The target is a hemerythrin-like domain-containing protein from Pseudomonadota: MANRTQWDPRLGVGNDTLDAQHRDLLAHCNALADCLAETGAEAGKTFRRLFEELMALSREHFAAEEALLAKAGYPDLEAYRHEREEFDYLAADIATTENFDKDELQTFLALWWTGHILGSAKTQRPFLAQPAG

We start from this 63-residue minibinder: MFFSIRKLIFFYFFYLRKARKYAKNEKERKEIYDELTSVMQSIVQLYLQGFLDNDDDDDDFFQ

The two are predicted to dock like this:
Amino acid sequence: MANRTQWDPRLGVGNDTLDAQHRDLLAHCNALADCLAETGAEAGKTFRRLFEELMALSREHFAAEEALLAKAGYPDLEAYRHEREEFDYLAADIATTENFDKDELQTFLALWWTGHILGSAKTQRPFLAQPAG
Amino acid sequence: MFFSIRKLIFFYFFYLRKARKYAKNEKERKEIYDELTSVMQSIVQLYLQGFLDNDDDDDDFFQ
């Protein structure tokens, strides 16, 4: 079963760059879900391309978000780094399994990024938000 | 004890993958996956909806 999360402005952390990245990550997860509804070799190529784009965006996002958290003195920075490692491990573990399950990969990515964005909004917003004015 | 939803997602998939290795056949493996992922999807959706419904009114109890 494909999982989709619609962006909602209430999920924003108050940083234009990070919020744009969060939106784009969810959009990639949703596009992967669209690929699962299609069959054939072309759908498989599109799935692989979107997954590779998502992973590249995730690396860019983690670097940007960690830099801001470190600059702001976020107290749980080591836990943040561990979370990145957990994501990278599972994404790779699923994707490199022989005859990997695209439904499993899409479900993991969709749930994980939804959870990541929720966590950022709940606990990291004071450290990530751009100053007013 | 607080588990962040990200930790729940990680451990859920980590142990789901282990449990599937011990399934007795392909049908059982698929049934284990389908049932457990459906539950996890529902939990994440409840957390998301709870956050959106209470973002302006609540403190930090929903970590």

The site is mostly helical. The target offers a hydrophobic stretch through Phe108, Leu111, Trp112 and Leu118, with acidic residues nearby, including Glu83, Glu86, Asp93, Asp101, Asp103 and Glu104. The binder lays two helices across it. Every structure here is computed, and every effect comes from a model's assessment of the interface rather than a measurement. Mutations are in the binder, and each variant is compared with its parent, the best design so far.

When Ile5Val/Leu48Tyr is introduced, predicted binding declines. In the first helix, valine keeps isoleucine's contact with the target's Gly115. In the second, tyrosine still touches the target's Leu118, adds Thr5 and Leu11, and hydrogen-bonds to the Gln6 backbone. These added contacts don't explain the decline, and we keep the parent.

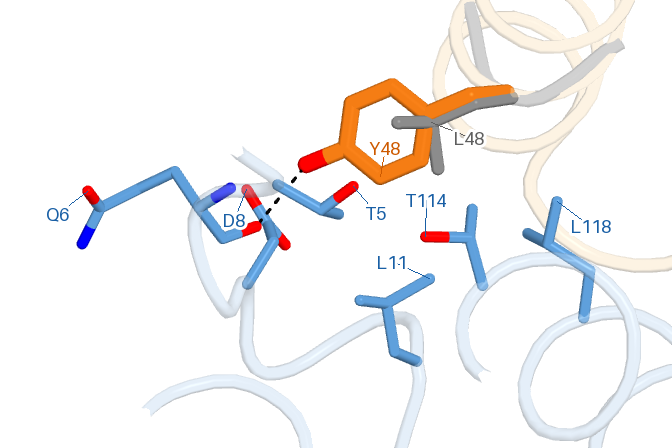
Leu48Tyr near the target's Thr5, Gln6, Leu11 and Leu118, with the old side chain gray, the new one orange and target residues blue. Each close-up shows one of several predicted models, with close polar atoms joined by dashes; some don't hold up in repeat predictions, and the text doesn't count them.

After Phe14Tyr, predicted affinity stays about level. Either ring packs against the target's Tyr89, and the added hydroxyl finds no steady partner. The parent stays.

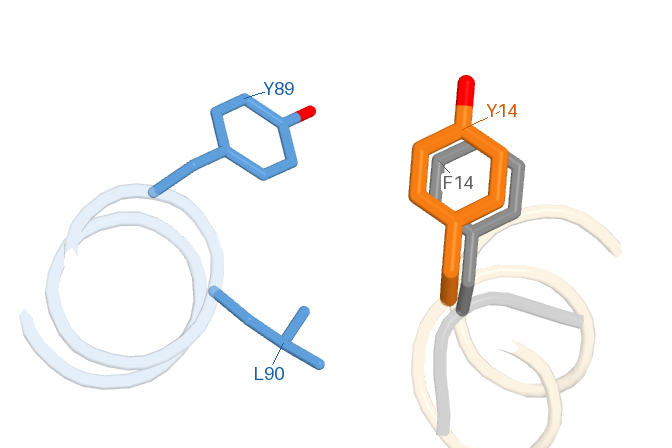
Phe14Tyr beside the target's Tyr89 and Leu90.

The binder bearing Met40Glu is predicted to stick less well than the parent. Both side chains rest on the target's Leu111, but a leucine offers nothing to offset the cost of pulling a carboxylate away from water. That is the likely problem, and methionine remains.

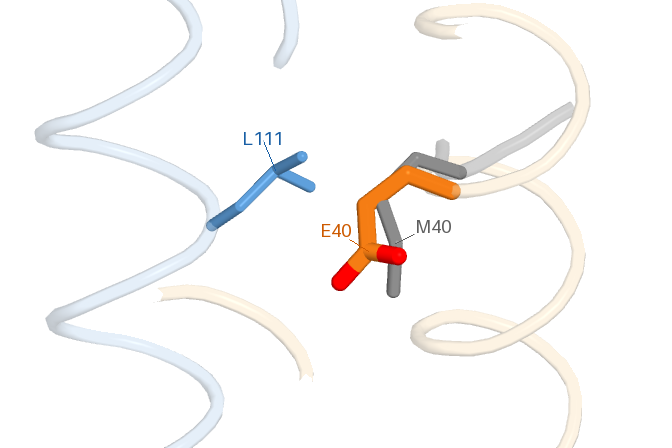
Met40Glu beside the target's Leu111.

Once Tyr33Lys/Phe51Lys is introduced, we have a weaker predicted binder. Lys33 trades hydrogen bonds to the backbone of the target's Asp103 and Glu104 for a salt bridge with Asp101. At the end of the second helix, Phe51 packs against the target's Leu11, Leu118, Ala121 and Lys122, whereas lysine finds no steady contact. The binder also shifts position. Lost aromatic packing is a plausible cause, though we can't apportion it, and we drop both mutations.

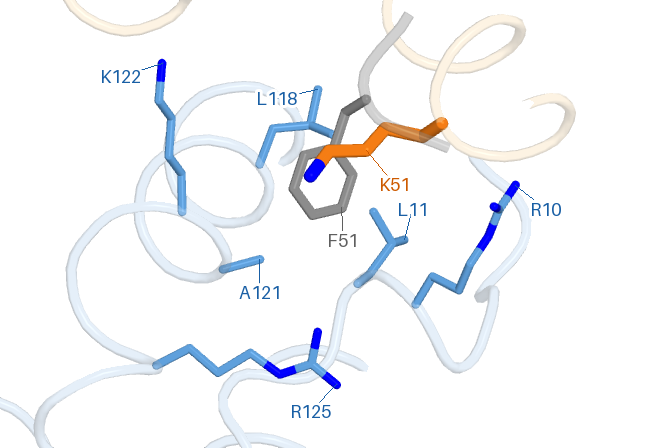
Phe51Lys near the target's Leu11, Leu118, Ala121 and Lys122.

With Phe13Val/Leu48Asn, predicted binding falls sharply. In the parent, Phe13 spans the target's Glu104, Thr107, Phe108 and Leu111, while Leu48 covers Leu118. The variant can't be placed on the target with confidence, so we have no new contacts to read. Shrinking one hydrophobic side chain and making another polar may remove too much support. Neither is kept.

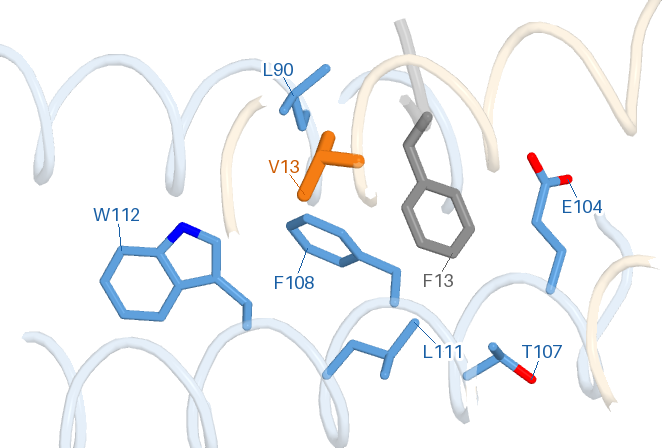
Phe13Val with the target's Glu104, Thr107, Phe108 and Leu111.

Arg6Gly/Arg17Lys brings a predicted loss in affinity. Glycine gives up a salt bridge to the target's Glu83 and packing on Gly115 and His116, and it may also loosen the first helix. Lys17 still pairs with the target's Asp93 but loses arginine's contacts with Ile94, Thr97 and Glu104. Either mutation could be responsible, and the parent stands.

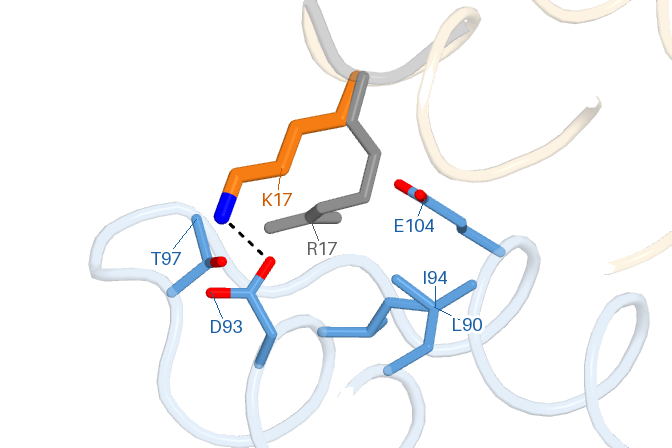
Arg17Lys near the target's Asp93, Ile94, Thr97 and Glu104.

The binder bearing Lys30Arg is expected to hold the target better than the parent. Lysine at this second-helix position has no steady partner, while arginine forms salt bridges with the target's Asp101 and Asp103. The charge is unchanged, so arginine's reach and broad guanidinium group probably make the difference. The binder's Gln41 also gains a hydrogen bond to the target's Asn3. This is our new parent.

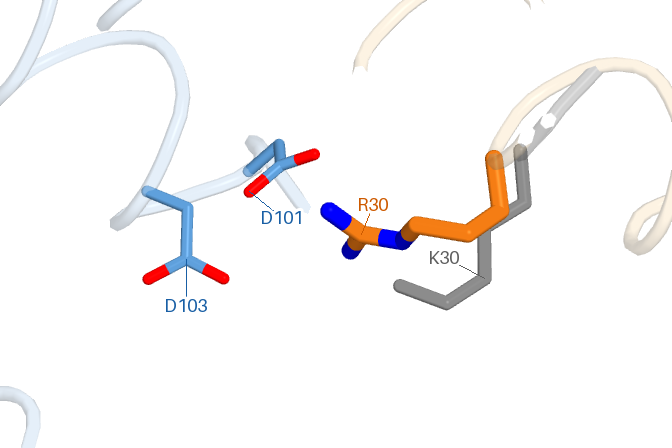
Lys30Arg beside the target's Asp101 and Asp103.

Ile9Pro makes for a weaker predicted binder. Proline touches the same target residues as isoleucine: Phe108, Leu111 and Trp112. But it lacks the backbone hydrogen a helix needs, and nearby the binder's Ser4 and Lys7 lose their links to the target's Glu83 and Glu86. That suggests a distorted first helix, and we leave proline out.

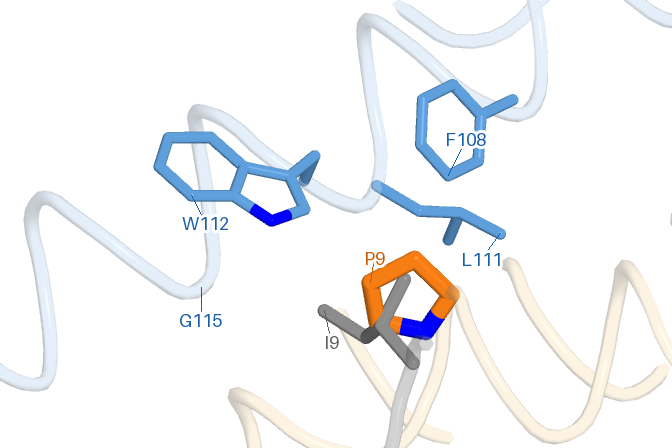
Ile9Pro against the target's Phe108, Leu111 and Trp112.

When Arg6Ala/Tyr33Phe is introduced, predicted binding improves. Ala6 gives up the salt bridge to the target's Glu83, but still packs on Trp112 and His116 and gains a backbone hydrogen bond with Trp112. Phe33 loses tyrosine's hydrogen bonds and packs against the target's Asp103, Glu104 and Thr107. A closer fit may outweigh the lost polar contacts, though neither mutation can take the credit alone. Both go into the parent.

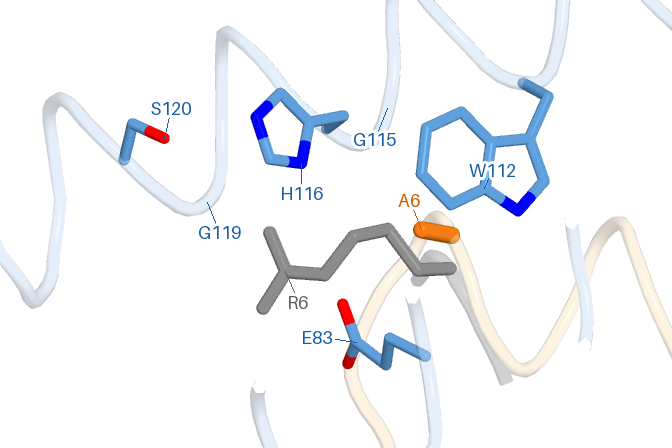
Arg6Ala near the target's Glu83, Trp112, Gly115 and His116.

After Phe10His/Val44Met, predicted affinity drops steeply. His10 hydrogen-bonds to the target's Glu86 but loses phenylalanine's packing on Leu90. Met44 keeps valine's contacts with the target's Leu111 and Thr114 and extends to Gly115, while the binder's Ala6 loses its hold on Trp112. Lost hydrophobic cover, crowding by methionine, or both could be at work. We discard the pair.

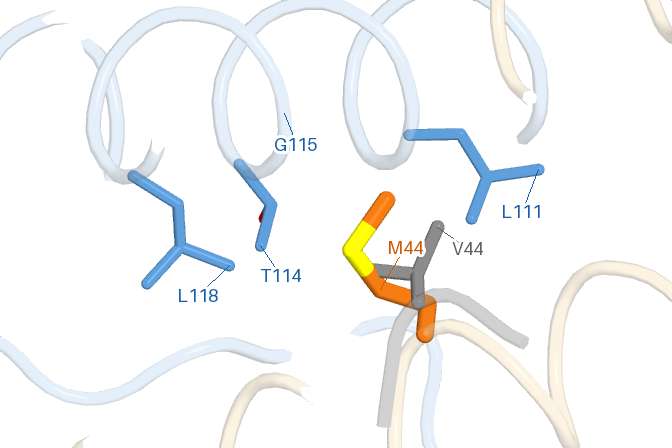
Val44Met near the target's Leu111, Thr114 and Gly115.

The binder bearing Ser4His/Asp58Trp is predicted to stick about as well as the parent. Both positions lie in loops. His4 loses serine's hydrogen bond to the target's Glu83, and position 58 has no steady contact before or after. That hydrogen bond seems dispensable here, and the parent is unchanged.

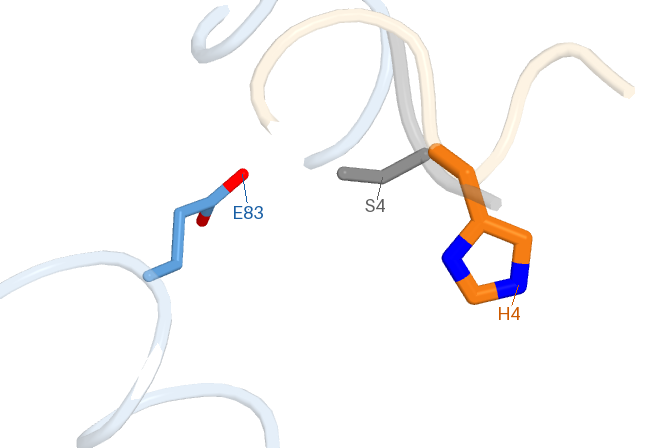
Ser4His near the target's Glu83.

With Leu16Arg/Arg17Asn, the design becomes a weaker predicted binder. Leu16 only grazes the target's Glu104, and Arg16 forms a salt bridge with it. Asn17, however, retains just a hydrogen bond to the target's Asp93, where arginine engages Asp93, Ile94, Thr97 and Glu104. The binder's Phe33 loses packing too. Moving the arginine along by one residue apparently fails to replace that network, so we keep the parent.

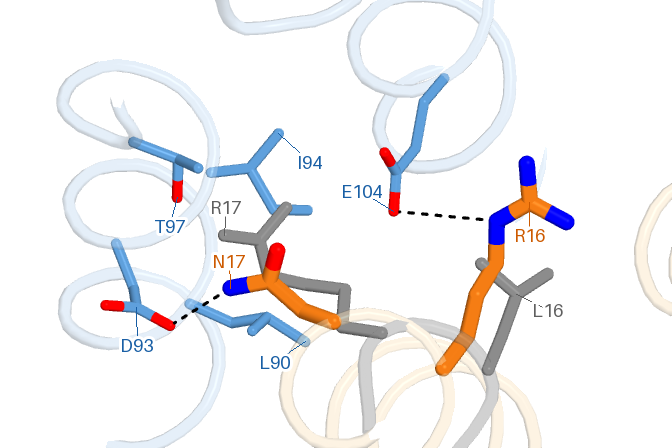
Leu16Arg/Arg17Asn near the target's Asp93, Ile94, Thr97 and Glu104.

When Asp55Gln is introduced, predicted binding holds roughly steady. This loop residue still packs on the target's Arg10 and adds a hydrogen bond to Arg125, which may be worth little where water can compete. Aspartate stays.

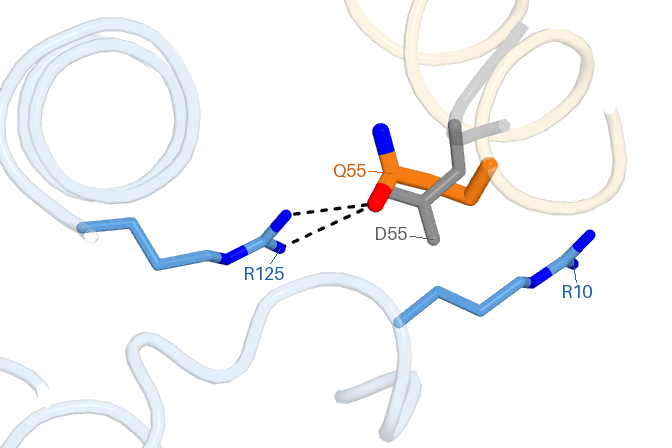
Asp55Gln beside the target's Arg10 and Arg125.

After Phe33His, the binder shows a predicted loss in affinity. Histidine hydrogen-bonds to the target's Asp103 and still touches Glu104, but no longer packs on Thr107. The binder's Arg20 also loses its salt bridge to the target's Asp101. A smaller, more polar ring seems to suit this spot less well, and we don't adopt it.

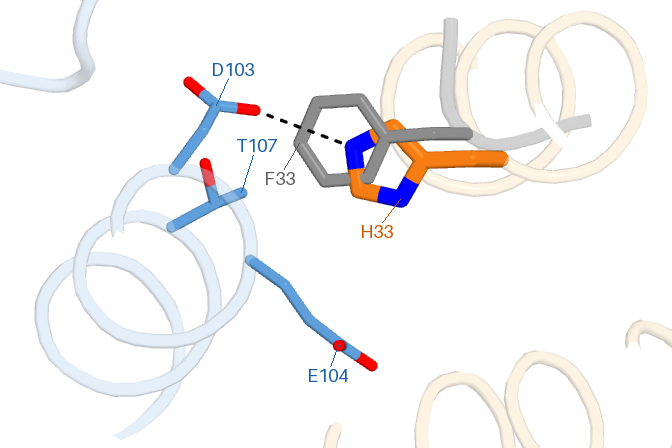
Phe33His beside the target's Asp103, Glu104 and Thr107.

The binder bearing Phe33Arg is expected to stick far worse than the parent. Arginine forms salt bridges with the target's Asp101 and Asp103, but abandons the packing on Glu104 and Thr107, and the binder's Arg30 loses Asp103. The two arginines may be competing for the same partners. Even among acids, this position appears to favor a bulky ring over another charge, so phenylalanine stays.

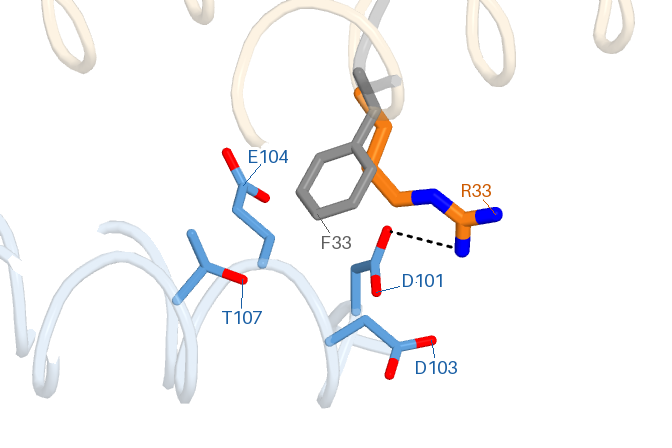
Phe33Arg among the target's Asp101, Asp103, Glu104 and Thr107.

Once Phe13Met/Phe33Ala is introduced, predicted binding weakens. Met13 keeps the target's Glu104 and Phe108, but trades Thr107 for Leu90 and Ile94. Ala33 makes no steady contact, and the binder's Thr37 also comes off the target's Thr107. Uncovering that patch may be the cost, though the two mutations can't be separated. We keep both rings.

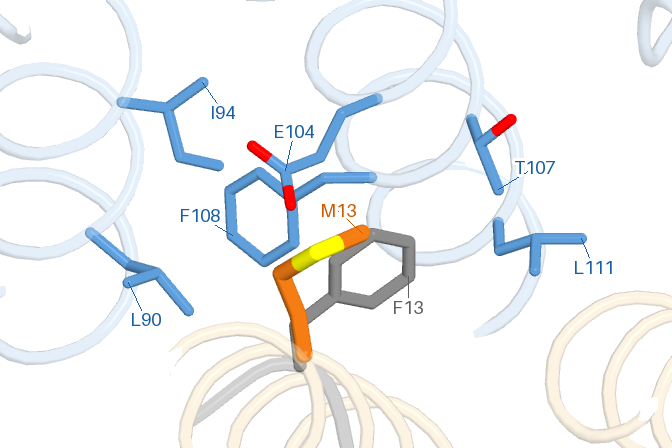
Phe13Met among the target's Leu90, Ile94, Glu104, Thr107 and Phe108.

With Ile9Val/Thr37Ser, predicted binding improves. Each side chain loses a methyl group. Val9 preserves the packing on the target's Phe108, Leu111 and Trp112, while Ser37 only brushes Thr107, which threonine packs against. The contacts don't explain this gain, and we carry both mutations forward.

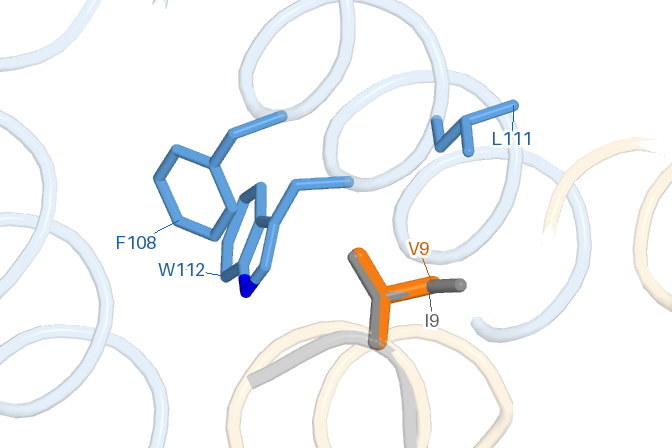
Ile9Val against the target's Phe108, Leu111 and Trp112.

That gives us the best design overall, Arg6Ala/Ile9Val/Lys30Arg/Tyr33Phe/Thr37Ser. It has a confidently modelled interface and is predicted to bind far better than the starting design.

Its sequence is: MFFSIAKLVFFYFFYLRKARKYAKNEKERREIFDELSSVMQSIVQLYLQGFLDNDDDDDDFFQ

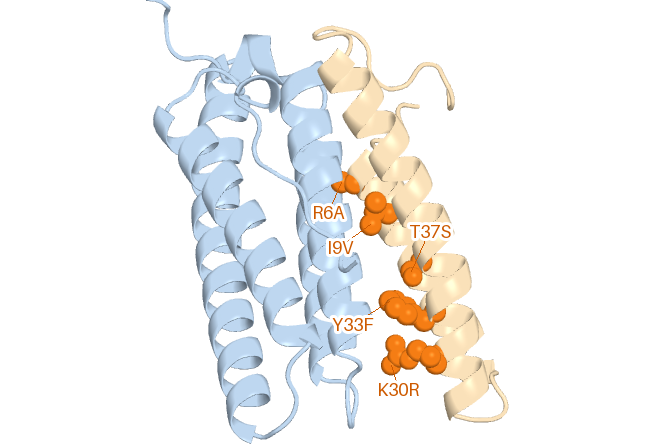
The final complex, with the target pale blue, the binder pale orange and side chains that differ from the start as orange spheres.

So what does this target want? The predictions favor hydrophobic cover over its Phe108, Leu111, Trp112 and Leu118, supplied by the binder's Val9, Phe13, Met40, Val44 and Leu48, with Phe10 on the target's Leu90 and Phe51 near Leu11. They favor arginine at binder position 30, facing the target's Asp101 and Asp103, and keeping the binder's Arg17 and Arg20 against the neighboring acids. Position 33 does best with a large, uncharged ring. Small residues fit at 6 and 37, although the evidence for these, and for most of the hydrophobic positions, comes from paired mutations. Position 14 accepts phenylalanine or tyrosine, and loop positions 4, 55 and 58 look tolerant.

The predictions argue against proline at 9, a carboxylate at 40, and histidine or arginine at 33. Above all, they discourage trading hydrophobic packing for an extra hydrogen bond or salt bridge.